# Nanobody edits against primosomal replication protein N

Target, primosomal replication protein N from Betaproteobacteria: MLDGELVELDTLRYTPAGVARIALKIRHTSTQQEAGVERKVQCDIPALALGVAAKQASEMQVGQRVRVEGFLAQRSLRITQLVLHINNIILG

Starting nanobody, numbered sequentially along the chain rather than by an antibody scheme: DVQLQESGGGLVQAGGSLRLSCAASGSIFSFLVTGWWRQAPGKEREFVARIDRGQPPILADSVKGRFTISIDSAENTLALQMNRLKPEDTAVYYCFAVGFDEYWGQGTQVTVSS

Here is the predicted structure of the unmutated complex.
């Protein structure tokens, strides 16, 4: 479960199999201890939603807080860039 | 690259059952959406069923109550259980899997005789 801010939301599209698809980006901020000092750290995570999750995401707006369940996977067997594959996304 | 392979097709009498399986060269669990389309001779392809990860299965109205789609974790396959088959179910059945990219199988022939 990842929570963050929706900072990018692309246009909803459909694949040849008729599956809804949307790409998005989630900004996650955490507080970490580094050498005894608290630091805020931020990462922007590229993410992909398909099917029902894509339709749900398409109704959201940049700036909203989201909670996401999913898994990390490479774009392809050859392209090692990681993308968060979203199983479920809700506002919150 | 991912390859999908269907199995379980064949000839069956009307009212009978068949179970189709689809295996991926990696893991079927690596995909957010997996499912089946079919195409009968001289007809447009037709959606049959799919599973969106984390969601209930979606089935076409023409097969609801007769077909069941599932992921078999023990076999690492997508399965389509087809019961009470009708001649109208005769088609080539194609497995598909969608993650960042979309992959399709070669198809398996299902023939239902009366």
């Amino acid at each position: 479960m990842l929570d963050g801010e929706l900072v990018e939301l692309d246009t909803l599209r459909y694949t040849p199999a008729g599956v809804a698809r949307i790409a998005l980006k989630i900004r996650h901020t955490s507080t970490q201890q580094e050498a005894g000092v608290e630091r805020k750290v931020q990462c922007d995570i590229p993410a992909l939603a398909l099917g029902v999750a894509a339709k749900q995401a398409s109704e959201m707006q940049v700036g909203q807080r989201v909670r996401v369940e999913g898994f990390l996977a490479q774009r392809s067997l050859r392209i090692t860039q990681l993308v968060l594959h979203i199983n479920n996304i809700i506002l919150g | 690259d991912v390859q999908l392979q269907e199995s379980g097709g064949g000839l069956v009498q009307a009212g009978g059952s068949l179970r189709l399986s689809c295996a991926a060269s990696g893991s079927i669990f690596s995909f957010l959406v997996t499912g089946w389309w079919r195409q009968a001779p001289g007809k447009e392809r037709e959606f049959v069923a799919r599973i969106d990860r984390g969601q209930p299965p979606i089935l076409a109205d023409s097969v609801k109550g007769r077909f069941t789609i599932s992921i078999d974790s023990a076999e690492n396959t997508l399965a389509l259980q087809m019961n009470r088959l009708k001649p109208e179910d005769t088609a080539v059945y194609y497995c598909f899997a969608v993650g960042f990219d979309e992959y399709w199988g070669q198809g398996t022939q299902v023939t239902v005789s009366s």

All structures and binding effects described here were predicted by computation, and none was measured.

## Mutant 1: L32R/R50P

Binder L32, in CDR1, lay against target L48, L50, F71 and H85, while binder R50, in CDR2, only grazed target G18, V19, G51 and V52. The mutant ranked worse than the starting design. The nanobody shifted pose, with R32 packing only on target L50 and P50 on target P16 and A17. A charge probably suited the largely hydrophobic patch poorly, though the proline may also have contributed.

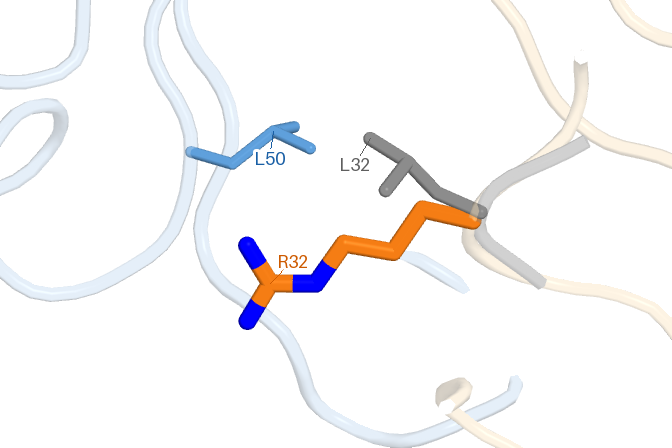
L32R near target L50, with the old binder overlaid on the new pose (old side chain gray, new orange, target blue). In every panel, a dashed line is a polar contact in that particular model; a bond that most other predictions lack is treated as absent in the text.

## Mutant 2: G99L/D101T

In CDR3, G99 skimmed target L48, L50 and H85, and D101 skimmed target R75 and S76. Predicted affinity was far lower. No reliable pose emerged, so neither edit could be singled out.

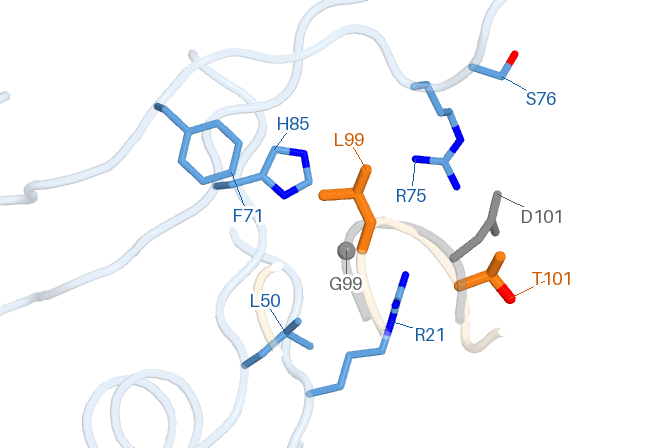
G99L/D101T with target L50, F71, R75, S76 and H85.

## Mutant 3: G99Y

The same glycine, close to target L48, L50 and H85, was changed alone. This made a much poorer predicted binder, again without a dependable pose. The loop may have needed glycine's small size or backbone freedom here.

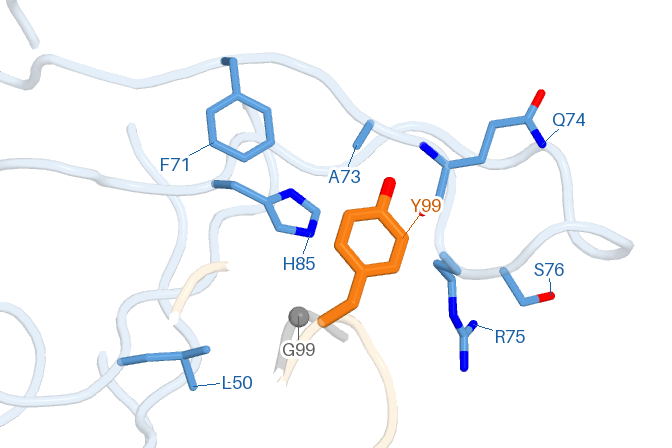
G99Y overlaid on the earlier pose, near target L50, F71, R75 and H85.

## Mutant 4: L32V/F100Y

Binder L32 covered target L48, L50, F71 and H85, and F100 in CDR3 rested on target R75. The modelled interface deteriorated. Y100 reached target L48, R75 and V83 and hydrogen-bonded through its backbone to target R21, but V32 kept only target L50. Binder V33 and D52 also lost contacts. The shorter side chain at 32 may have cost more than tyrosine added.

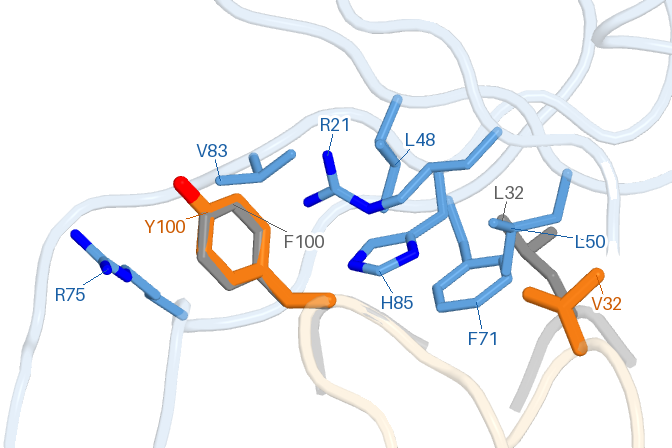
L32V/F100Y with target R21, L48, L50, R75 and V83.

## Mutant 5: D52S

Binder D52, in CDR2, hydrogen-bonded to the backbone of target V52. With serine there, the design ranked far worse. The complex could not be placed with confidence; serine may have been too short to make that bond.

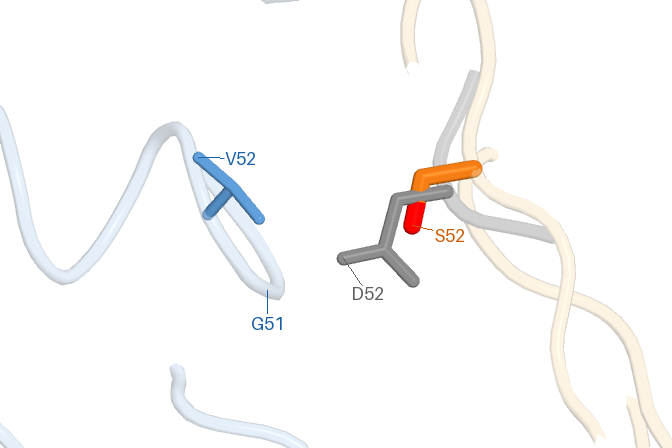
D52S overlaid on the earlier pose, beside target G51 and V52.

## Mutant 6: V98I/F100W

In CDR3, V98 packed against target L50 and F100 against target R75. Predicted affinity was much higher, and this mutant replaced the start as the working design.

I98 bridged target V19 and L50. W100 spread over target A23, L48, R75 and V83, with a backbone hydrogen bond to target R21. Elsewhere, binder V2 met target L77 and binder R50 met target V19, while binder D52 and Q55 let go of target V52. The larger side chains probably buried more nonpolar surface on the target's strands, though their separate shares were unknown.

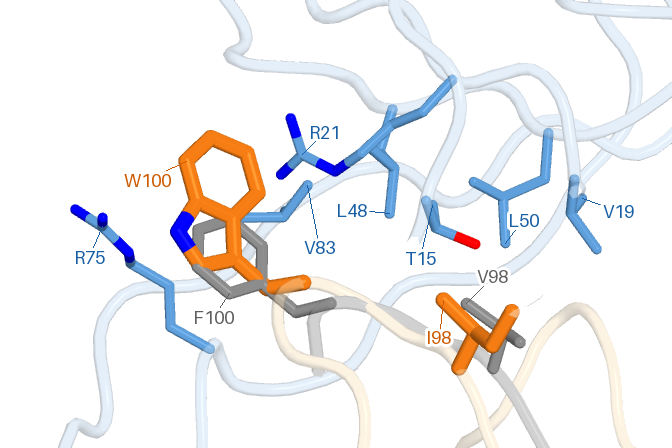
V98I/F100W with target V19, R21, L48, L50, R75 and V83.

## Mutant 7: D52E

In the working design, binder D52 only brushed target G51. Lengthening it was expected to reduce affinity sharply. E52 restored the hydrogen bond to the target V52 backbone, and binder F31 and R53 gained contacts. However, binder L32 came off target L48 and L50, and binder V2 off target L77. In this setting, the bond seemed to come at the expense of hydrophobic packing.

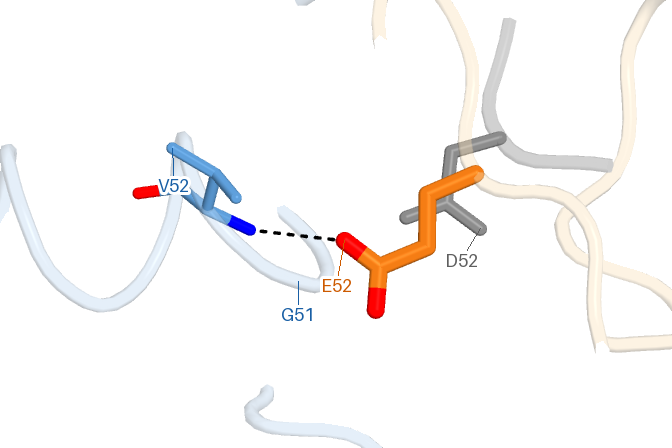
D52E beside target G51 and V52.

## Mutant 8: R53S

Binder R53, in CDR2, leaned on target F71. The modelled interface improved with serine, and the edit joined the working design. S53 hydrogen-bonded to target N87, suggesting that a compact polar group fitted this spot better than a long, charged one.

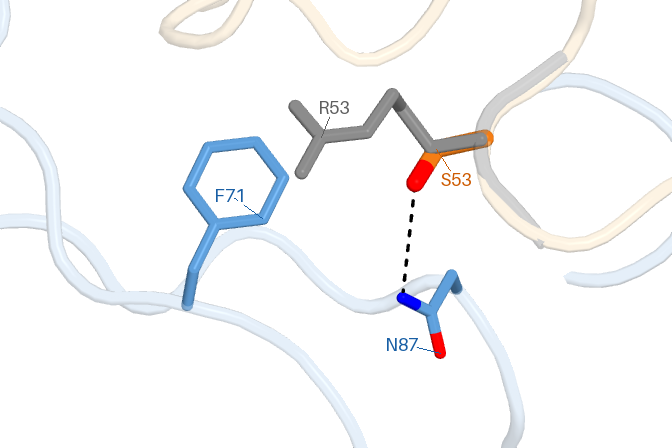
R53S with target F71 and N87.

## Mutant 9: F29D/W100L

F29, in CDR1, had little contact with target F71, whereas W100 covered target A23, L48, R75 and V83. The pair ranked far worse. D29 stayed peripheral. L100 touched target L48, R75 and H85 but lost A23, V83 and the backbone bond to R21. CDR2 gained hydrogen bonds, while binder D1 and V2 lost contacts at target S76 and L77. Removal of the broad ring was the likelier cause.

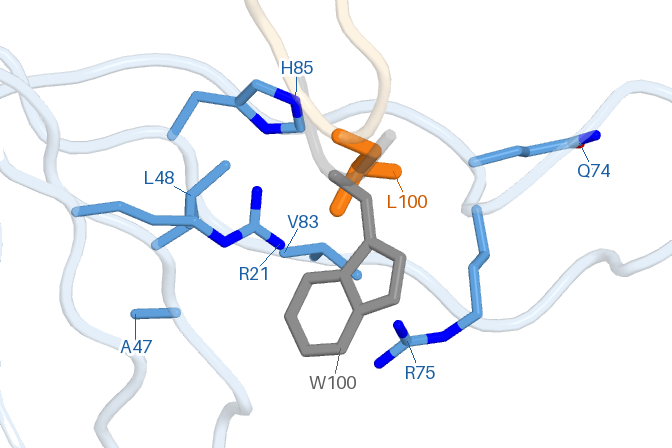
W100L with target R21, L48, R75, V83 and H85.

## Mutant 10: L32F/F96V/Y103F

Binder L32 now sat among target L48, A49, L50, F71, H85 and N87. In CDR3, F96 packed on target A17 and Y103 grazed target S76. Predicted affinity was far lower, and no convincing pose was found. Crowding at 32 or lost packing at 96 was plausible, but neither was isolated.

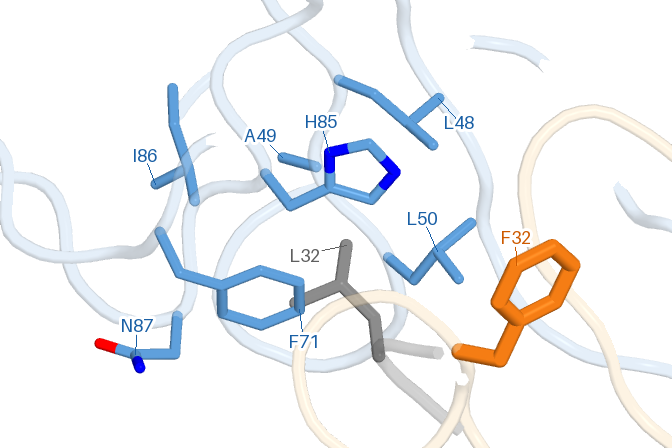
L32F overlaid on the earlier pose, among target L48, L50, F71, H85 and N87.

## Mutant 11: F29S/F31L/D101G

Binder F29 and F31 made only glancing contact with target F71, as did binder D101 with target R75. The result was a much poorer predicted binder with no trustworthy pose. Such faint contacts did not explain the loss; the loops' shapes may have changed.

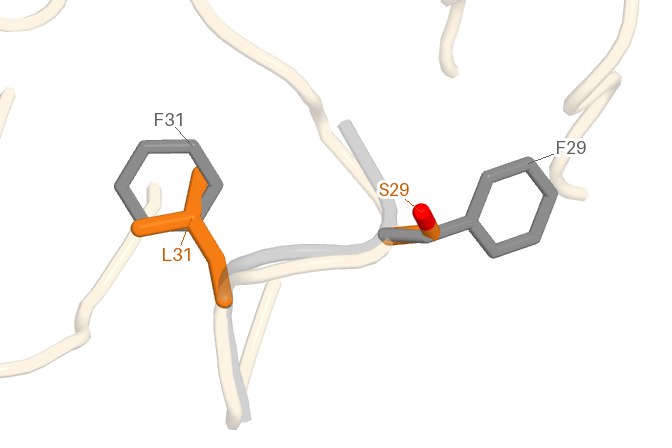
F29S/F31L, with no target residue near enough to be drawn.

## Mutant 12: L32P/I98V

Binder L32 filled the patch around target L48, L50 and F71, and I98 spanned target V19 and L50. The modelled interface deteriorated. P32 retained target L50, F71 and H85 but lost L48, A49 and N87, and V98 no longer reached target V19. Both smaller side chains probably left hydrophobic surface uncovered.

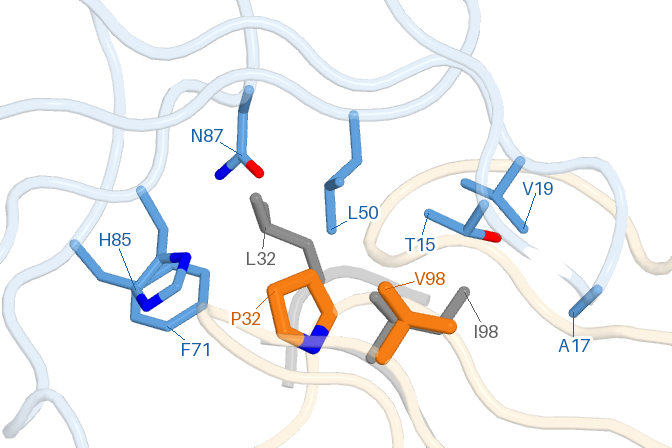
L32P/I98V with target V19, L50, F71, H85 and N87.

## Mutant 13: Q55H

Binder Q55, in CDR2, lay at the fringe of target N87. Predicted affinity was essentially unchanged, and the edit was not kept. H55 packed on target V52 and bonded to the target N87 backbone, and binder D52 regained its bond to target V52. These added contacts brought no evident benefit.

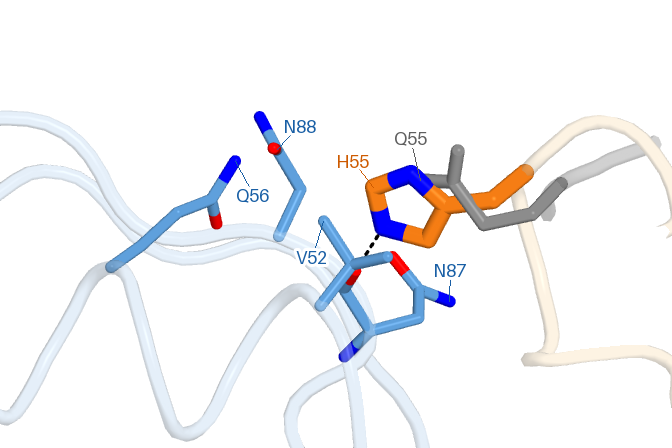
Q55H with target V52 and N87.

## Mutant 14: S30G/S53R/W100F

S30, in CDR1, skimmed target F71, A73 and H85. Binder S53 bonded to target N87, and W100 covered target A23, L48, R75 and V83. This combination ranked worse. G30 stayed marginal, R53 traded the hydrogen bond for packing on target F71 and N87, and F100 lost target A23 and L48. Undoing two previously adopted edits probably accounted for the decline.

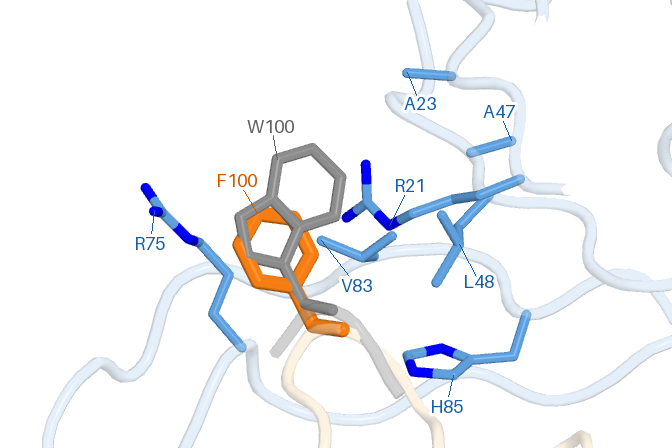
W100F with target R21, A23, L48, R75 and V83.

## Mutant 15: F29D/S30G/D52E

Binder F29 and S30 lay loosely beside target F71, and binder D52 brushed target G51. Together the edits were expected to enhance affinity, and all three entered the working design.

D29 and G30 remained peripheral. E52 packed on target G51 and bonded to the target V52 backbone, and binder Q55 returned to target V52. Unlike in mutant 7, L32 kept its packing. The neighbouring S53 or the altered CDR1 may have let glutamate fit, but no single edit could be credited.

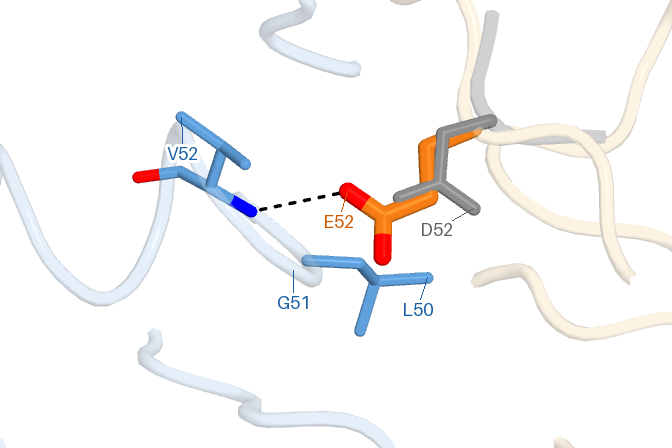
D52E with target L50, G51 and V52.

## Mutant 16: D101T

Binder D101 lightly touched target R75 and S76. The mutant ranked about the same, so the aspartate stayed. T101 hydrogen-bonded to the target R75 backbone, perhaps offsetting a lost attraction to that arginine's charge. Its tolerance here suggested that G99L had caused the drop in mutant 2.

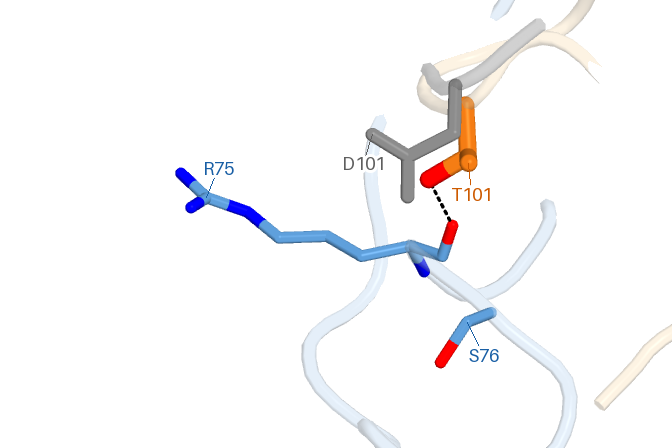
D101T beside target R75 and S76.

## Mutant 17: L32G/G99D

Binder L32 still occupied its patch around target L48, L50 and F71, with G99 close to target R21, L48, L50 and H85. The modelled interface deteriorated badly. G32 and D99 made only faint contacts, and binder D1 came away from target S76 and L77. Stripping out the leucine and placing a charge beside hydrophobic residues were both likely costs.

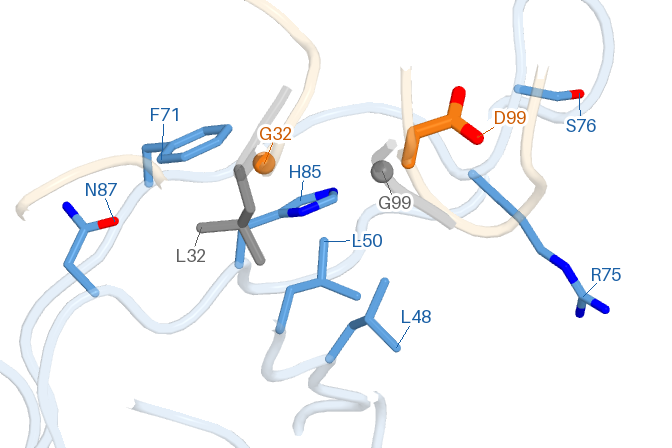
L32G/G99D with target L48, L50, F71, R75 and H85.

## The final design

Mutant 15 was the best overall, carrying F29D/S30G/D52E/R53S/V98I/F100W. It ranked far better than the start and had a confidently predicted interface.

Final sequence: DVQLQESGGGLVQAGGSLRLSCAASGSIDGFLVTGWWRQAPGKEREFVARIESGQPPILADSVKGRFTISIDSAENTLALQMNRLKPEDTAVYYCFAIGWDEYWGQGTQVTVSS

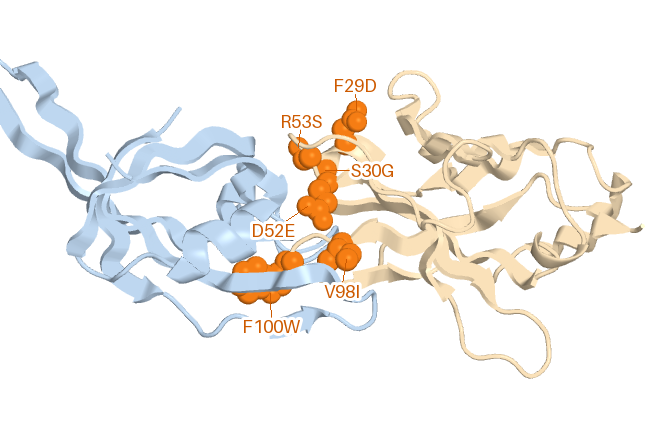
The final complex, target pale blue and binder pale orange, with side chains that differ from the start as orange spheres.

## What this target wants from a binder

The predictions favored hydrophobic cover of the target's strands: binder L32 on target L48, L50 and F71, I98 across target V19 and L50, and the broad ring of W100 over target L48, R75 and V83. Every mutant that replaced L32 or G99 ranked lower, as did those that shrank I98 or W100, although only G99Y was tested alone.

In CDR2, the predictions favored a small polar S53 facing target N87. An acidic residue at binder position 52 could reach the target V52 backbone, but glutamate was favored only alongside D29, G30 and S53. Binder W37, R45, F96, E102 and W104 held the target's T15 to A17 stretch, and D1 and V2 met its S76/L77 loop, though none of these was edited alone.

The changes to avoid were a side chain at binder position 99, a charged or resized residue at 32, and serine at 52. Extra hydrogen bonds at the rim did little for predicted affinity by themselves, and did not make up for lost hydrophobic packing.